The target is a DUF5133 domain-containing protein from Streptomyces.

Target sequence: MLMAHPAVLTKLIEEYDALSKLDAHNGTPAVRQRLADVAYTLCVSTGTKDVDAALVAARHQLPGARPEDDSLLTA

Starting binder sequence: SKELKRLKKILKYIQKAIKKPTKKSFKKAAKVMYKLGDNGAIEYFAEILEYYVKKGADPEEIREFLEPVSDFVIRKIKQAQ

This is the structural model for those sequences.
């Protein structure tokens, strides 16, 4: 299984968050396209099918990530 | 156009690496992607590809990573036409 690139994942998460806020506030075709590109890159780099799963996977792979399991807990 | 020409060259080297998944071909693809990627996702993919080569990842797994990267570039070419 390929390991994720920590620095790239950090940049992708930050860009996704910024673009999501921009899209929610004032979406344009350019913003939507960039958001889709970043989402696709996140999915490819984490081996997941959708961006929500990609974000979870990316956060678990980053340095300093909490050593929690993502199978669910009691909550 | 200049964008279409860049994207086609990027695709050429990605597909060469998919056909011949070797350290040499991966490094060449990454270099072309960095040089011609302009902005955004292609440069991220180049960083990831270099990282996998540096870590000594299995070439077959790197080839598998390159398939969706190739698909992305193909879509960009279609959008640029």
């Amino acid at each position: 299984m390929l390991m994720a690139h920590p620095a790239v994942l950090t940049k992708l998460i930050e860009e996704y968050d910024a673009l999501s806020k921009l899209d929610a506030h004032n979406g344009t075709p350019a913003v939507r396209q960039r958001l889709a590109d970043v989402a696709y890159t996140l999915c490819v780099s984490t081996g997941t099918k959708d961006v929500d799963a990609a974000l979870v996977a990316a956060r678990h792979q980053l340095p300093g990530a909490r050593p929690e399991d993502d199978s669910l807990l009691t909550a | 156009s200049k964008e279409l020409k860049r994207l086609k060259k990027i695709l050429k080297y990605i597909q060469k690496a998919i056909k011949k998944p070797t350290k040499k071909s991966f490094k060449k693809a990454a270099k072309v992607m960095y040089k011609l990627g302009d902005n955004g996702a292609i440069e991220y993919f180049a960083e990831i590809l270099e990282y996998y080569v540096k870590k000594g990842a299995d070439p077959e797994e790197i080839r598998e990573f390159l398939e969706p990267v190739s698909d992305f570039v193909i879509r960009k070419i279609k959008q640029a036409q």

All structures and binding outcomes here are computed, and none has been measured.

Changing isoleucine 62 to proline likely makes the binder looser than its parent, the starting design. Ile62, in the binder's fourth helix, only grazes target Leu2, and proline makes no lasting contact. Binder Tyr51 and Glu61 also lose their hydrogen bonds to the target backbone. Proline lacks the amide hydrogen that a helix needs, so it may distort this part of the binder.

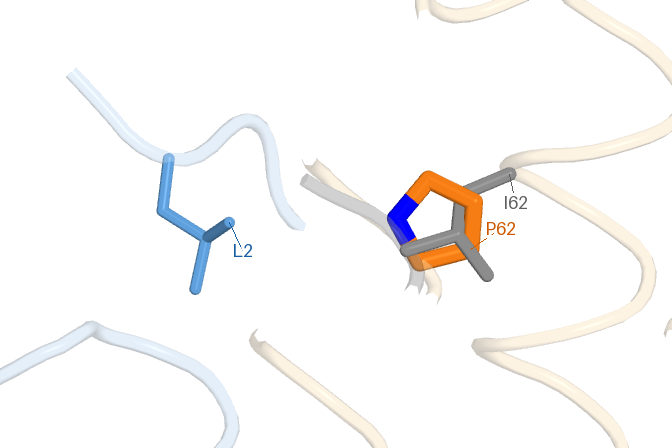
Isoleucine 62 to proline beside target Leu2, with the old side chain in gray, the new one in orange and the target residue in blue. Dashes in these pictures mark polar contacts in a single prediction; the discussion ignores those that don't recur across predictions.

The next mutant changes lysine 55 to arginine, and predicted binding stays about the same. Neither side chain, in the binder's third helix, holds a contact with the target, and both are positively charged. The parent is kept.

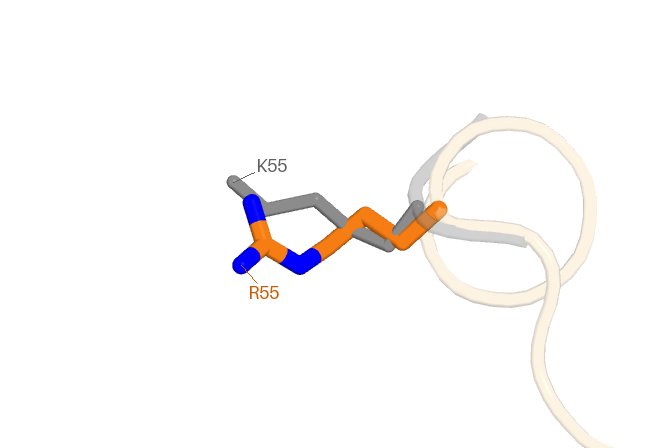
Lysine 55 to arginine, with no target residue near enough to draw.

Phenylalanine 65 to aspartate together with glutamine 79 to histidine gives a large predicted regression. In the parent's fourth helix, Phe65 rests against target Val44, while Gln79 just brushes target Gln33. The mutant cannot be placed reliably on the target, so its contacts are unknown. A short, negative side chain beside nonpolar valine is a plausible cost, but the two substitutions cannot be judged separately.

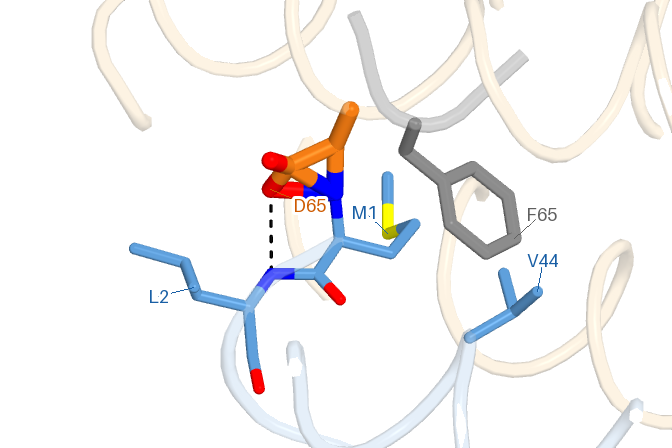
Phenylalanine 65 to aspartate, with target Met1, Leu2 and Val44.

Changing phenylalanine 65 to leucine and phenylalanine 72 to tryptophan is predicted to weaken binding greatly. Binder Phe72 lies against target Asp37 and Tyr40, two helical turns from Phe65. Again no dependable bound arrangement emerges. The larger tryptophan ring may fit poorly, while leucine changes the surface offered to target Val44.

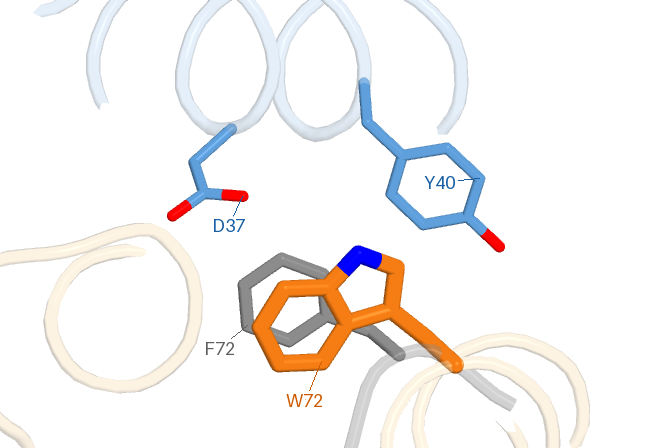
Phenylalanine 72 to tryptophan, with target Asp37 and Tyr40.

Arginine 75 to alanine likely makes the binder neither tighter nor looser. Arg75, farther along the fourth helix, leans on target Tyr40, and alanine gives up that contact. A contact that is visible in a model can evidently contribute little.

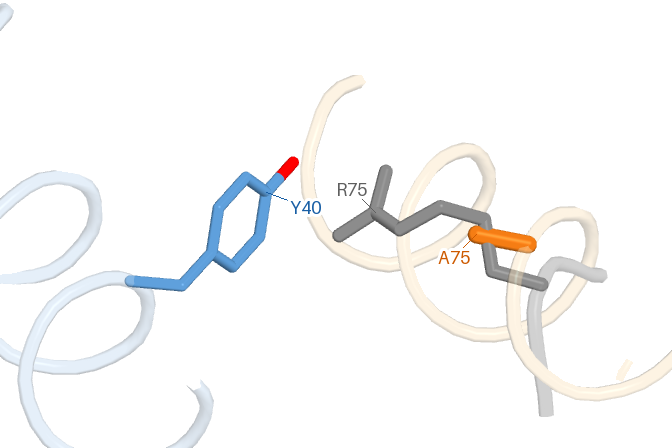
Arginine 75 to alanine, with target Tyr40.

Phenylalanine 65 to leucine is now made alone, and the predicted outcome is a decline. Leucine still meets target Val44, though binder Tyr51 loses its hydrogen bond to the backbone of target Ala4. The shorter, branched side chain may fill the space less well than the ring. Since this decline is smaller than the one with Trp72 also present, the tryptophan probably added a cost of its own.

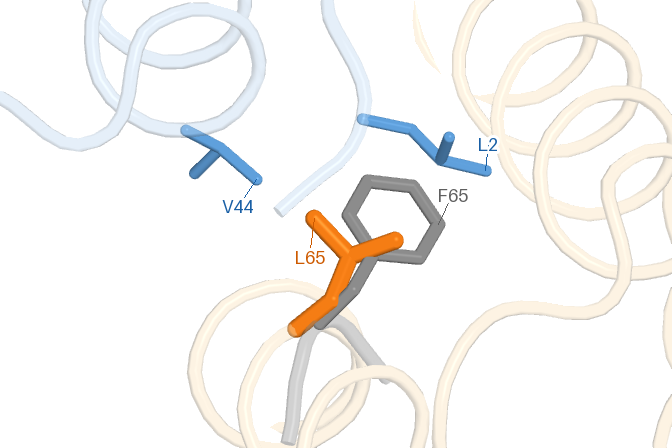
Phenylalanine 65 to leucine, with target Leu2 and Val44.

For arginine 75 to leucine, the prediction is essentially no change from the parent. Like alanine, leucine fails to keep the contact with target Tyr40. The hydrogen bond from binder Tyr51 to target Ala4 disappears here too, which suggests that its loss alone does not explain the earlier declines. The starting design remains the parent.

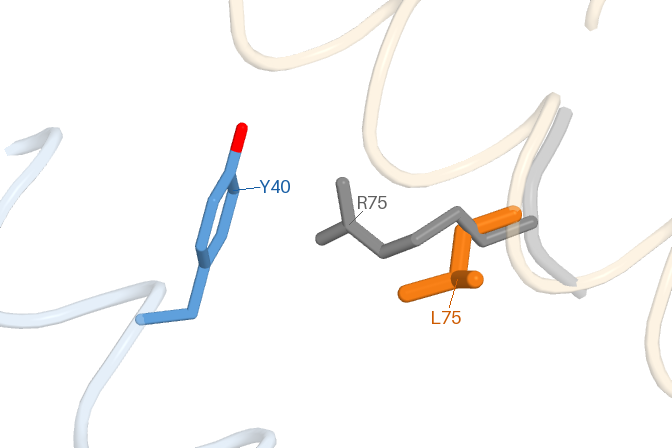
Arginine 75 to leucine, with target Tyr40.

Isoleucine 48 to asparagine strengthens predicted binding. Ile48, in the third helix, offers only a nonpolar contact with target Val8. Asparagine keeps that contact, reaches target Ala4, and forms hydrogen bonds with target Ser45 and the backbone of target His5. Binder Tyr52 also gains contact with Ala4, while binder Tyr51 loses its backbone hydrogen bond and binder Glu61 stops resting against target Met1.

Backbone groups in a loop often have hydrogen-bonding capacity to spare, and an amide side chain can both donate and accept. Asn48 probably helps by bridging the target's N-terminal loop and the helix bearing Ser45. This mutant becomes the parent.

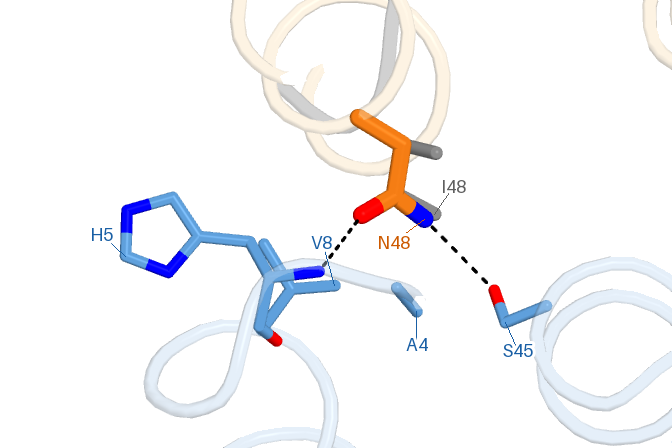
Isoleucine 48 to asparagine, with target Ala4, His5, Val8 and Ser45.

Glutamate 61 to arginine with phenylalanine 65 to methionine likely makes a looser binder. Arg61 still touches target Leu2 but lacks the hydrogen bond that glutamate makes to the backbone of target Met1. Met65 keeps the contact with target Val44 and adds Leu2. The lost bond or the reversed charge may outweigh that extra packing, although either substitution could be responsible. Neither is kept.

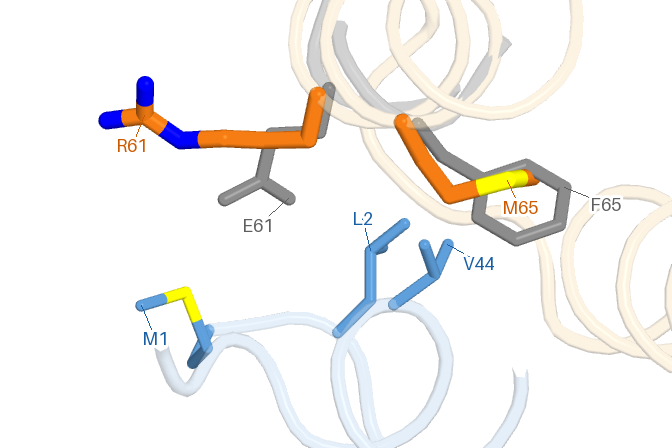
Phenylalanine 65 to methionine and glutamate 61 to arginine, with target Met1, Leu2 and Val44.

Another mutant changes valine 69 to phenylalanine, and the computed outcome is a steep decline. Val69, in the fourth helix, skims target Val44, and phenylalanine makes only a glancing contact with target Tyr40. These contacts do not explain the result, though a bulky ring might crowd neighbouring binder residues. Valine stays.

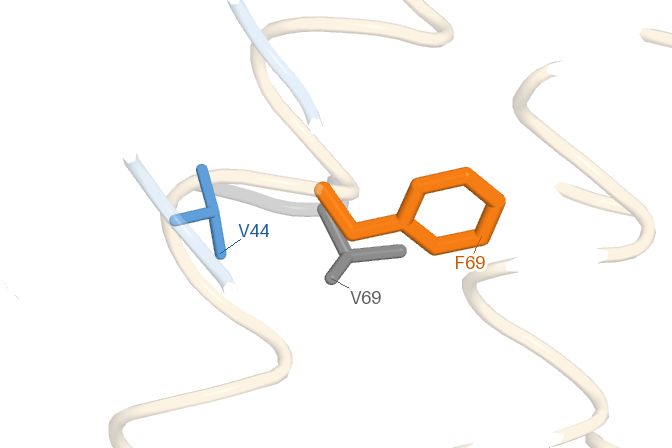
Valine 69 to phenylalanine, with target Val44.

Tyrosine 52 to asparagine together with phenylalanine 65 to arginine is a predicted improvement on the parent. Tyr52, in the third helix, lies across target Leu2, Met3 and Ala4, whereas asparagine keeps Leu2 and forms a hydrogen bond to the Met3 backbone. Arg65 retains the contact with target Val44, adds Leu2, and bonds to the Val44 backbone. Elsewhere, binder Tyr44, Glu47 and Tyr51 gain packing against target Glu15, His5 and Met3 respectively, and binder Asn48 loses touch with target Val8.

Arginine has a long nonpolar stem that can pack and a tip that donates hydrogen bonds, a combination that leucine, methionine and aspartate lack. Both new side chains engage the target backbone, so the gain cannot be assigned to either alone. Both join Asn48 in the new parent.

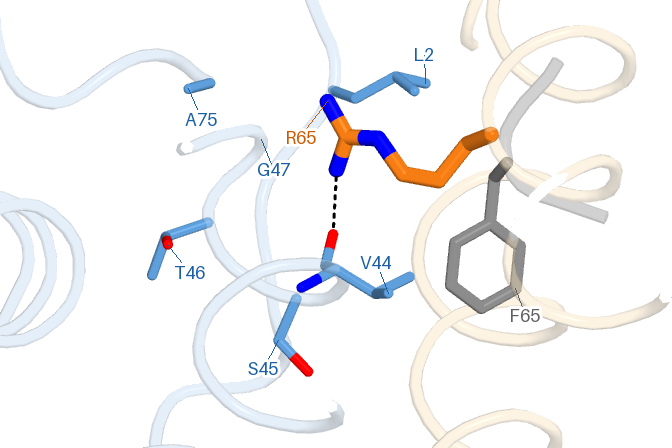
Phenylalanine 65 to arginine, with target residues including Leu2, Val44, Ser45, Thr46 and Gly47.

Tyrosine 44 to aspartate leaves predicted binding about unchanged. Tyr44, in the third helix, spreads over target Val8, Lys11, Leu12, Glu15 and Thr41 and forms a hydrogen bond with Glu15. Aspartate keeps the Val8 contact and makes a salt bridge to Lys11, but brings its negative charge close to Glu15. The salt bridge may offset the repulsion and lost packing. The parent retains tyrosine.

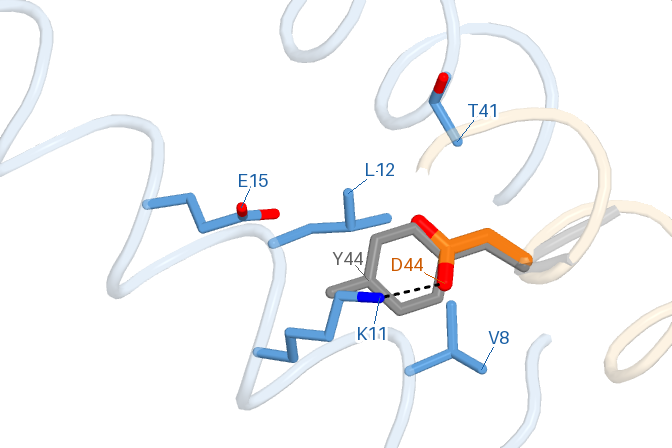
Tyrosine 44 to aspartate, with target Val8, Lys11, Leu12, Glu15 and Thr41.

Asparagine 52 to lysine with glutamine 79 to leucine likely makes the binder much looser. Lys52 still meets target Leu2 but drops the hydrogen bond to the Met3 backbone, and Leu79 loses a faint contact with target Gln33. Binder Asn48 regains target Val8, while binder Glu47 and Arg65 lose their packing against target His5 and Val44 respectively. Position 52 is the likelier cause because it is more closely engaged, but it is not tested alone. The mutant is set aside.

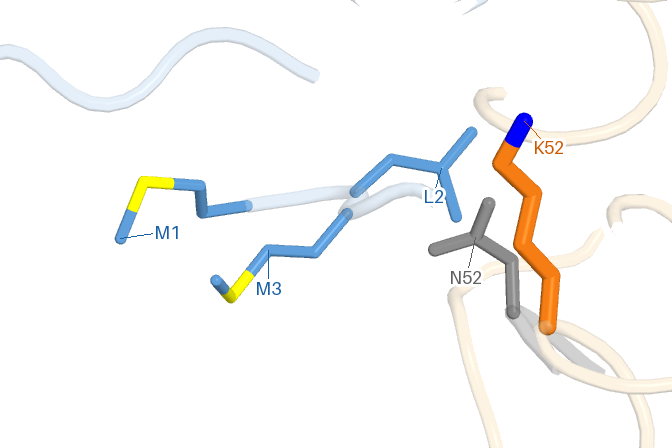
Asparagine 52 to lysine, with target Met1, Leu2 and Met3.

Next comes asparagine 48 to methionine, and the expected result is a large decline. Methionine settles against target Val44 in place of Ala4, and the hydrogen bonds to target His5 and Ser45 vanish. Binder Glu47 also loses contact with His5. Like the original isoleucine, methionine seems unable to satisfy the polar groups here, so asparagine stays.

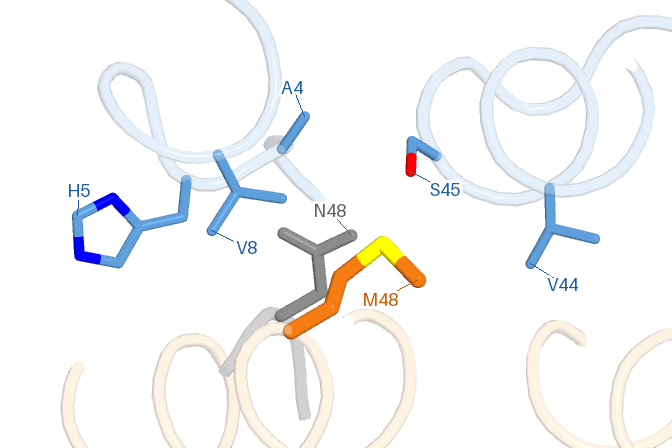
Asparagine 48 to methionine, with target Ala4, His5, Val8, Val44 and Ser45.

For alanine 41 to methionine, the prediction is an improvement on the parent. Ala41, in the third helix, scarcely reaches target Thr41. Methionine extends across target Asp37, Val38 and Thr41, while binder Tyr44 gives up its own contact with that threonine. The long, flexible side chain probably covers surface that alanine leaves open. Met41 is carried forward.

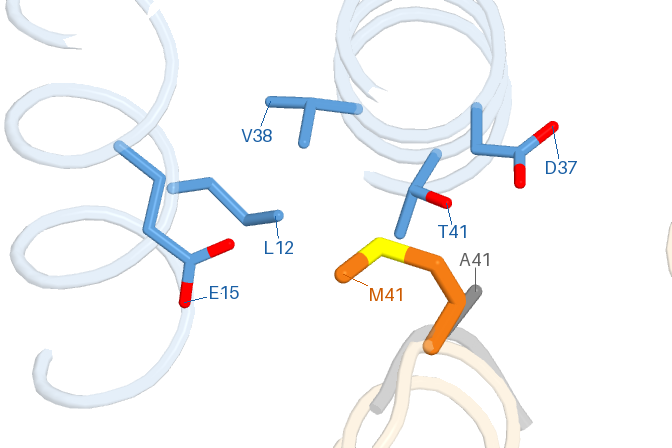
Alanine 41 to methionine, with target Leu12, Glu15, Asp37, Val38 and Thr41.

Arginine 75 to glutamate leaves modelled binding essentially unchanged. The contact with target Tyr40 goes, and binder Met41 picks up target Leu12. With small, nonpolar and now oppositely charged replacements all tolerated, position 75 appears to matter little. The parent keeps its arginine.

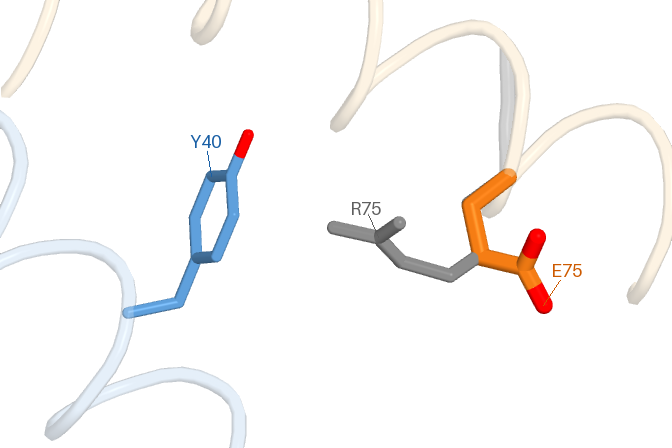
Arginine 75 to glutamate, with target Tyr40.

Asparagine 48 to isoleucine with asparagine 52 to tyrosine, restoring both starting residues, likely makes the binder far looser. Ile48 touches target Val8 and Ser45, and Tyr52 touches target Leu2, but the hydrogen bonds to target Met3, His5 and Ser45 are gone. Binder Tyr44 also lets go of target Glu15, and binder Phe45 of target Tyr40. Even with Met41 and Arg65 present, the asparagine pair appears important, perhaps because it seats the whole third helix.

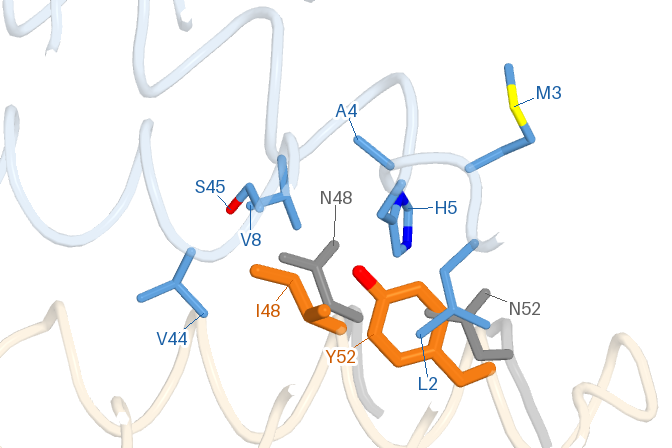
Asparagine 48 to isoleucine and asparagine 52 to tyrosine, with target Leu2 through His5, Val8, Val44 and Ser45.

The best design overall carries alanine 41 to methionine, isoleucine 48 to asparagine, tyrosine 52 to asparagine and phenylalanine 65 to arginine. It is predicted to bind far better than the starting design, and its interface is modelled with confidence.

Final binder sequence: SKELKRLKKILKYIQKAIKKPTKKSFKKAAKVMYKLGDNGMIEYFAENLEYNVKKGADPEEIRERLEPVSDFVIRKIKQAQ

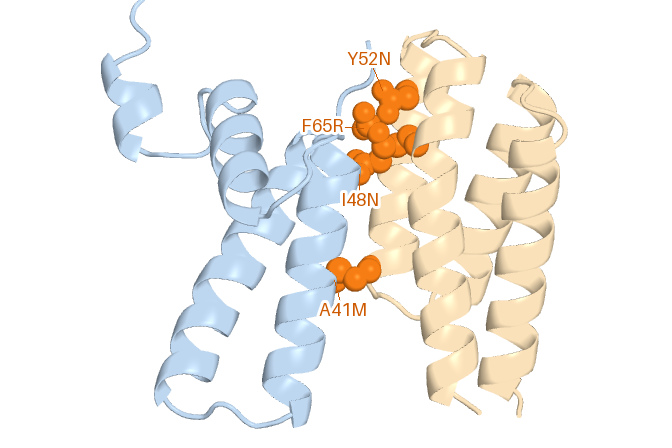
The whole final complex, with the target in pale blue, the binder in pale orange and the side chains that differ from the start as orange spheres.

Against this target, the predictions favor a binder whose third and fourth helices combine packing with hydrogen bonds to the target backbone. The clearest preference is for asparagine at binder position 48, linking target His5 and Ser45. Asparagine at 52 and arginine at 65 are favored as a pair, the first bonding to the backbone of target Met3 and the second to that of target Val44 and Ser45. Position 41 benefits from the nonpolar reach of methionine.

Around these, the binder's aromatic residues cover the target: Tyr44 lies over Val8, Lys11, Leu12 and Glu15, Tyr51 follows the N-terminal loop, and Phe45 and Phe72 meet Tyr40. Of these, position 44 also accepts aspartate, while 45 and 51 are untested, as is the salt bridge from binder Lys76 to target Asp37. Binder position 75 is permissive, and 55 accepts arginine.

The predictions disfavor isoleucine or methionine at binder position 48, proline at 62, leucine at 65, phenylalanine at 69 and probably tryptophan at 72. Lysine at 52, arginine at 61, aspartate or methionine at 65, and histidine or leucine at 79 are suspect, though each appears only in a double mutant. Added nonpolar bulk is favored where it reaches uncovered target surface, and disfavored where it displaces the hydrogen bonds to the target's N-terminal loop and Ser45.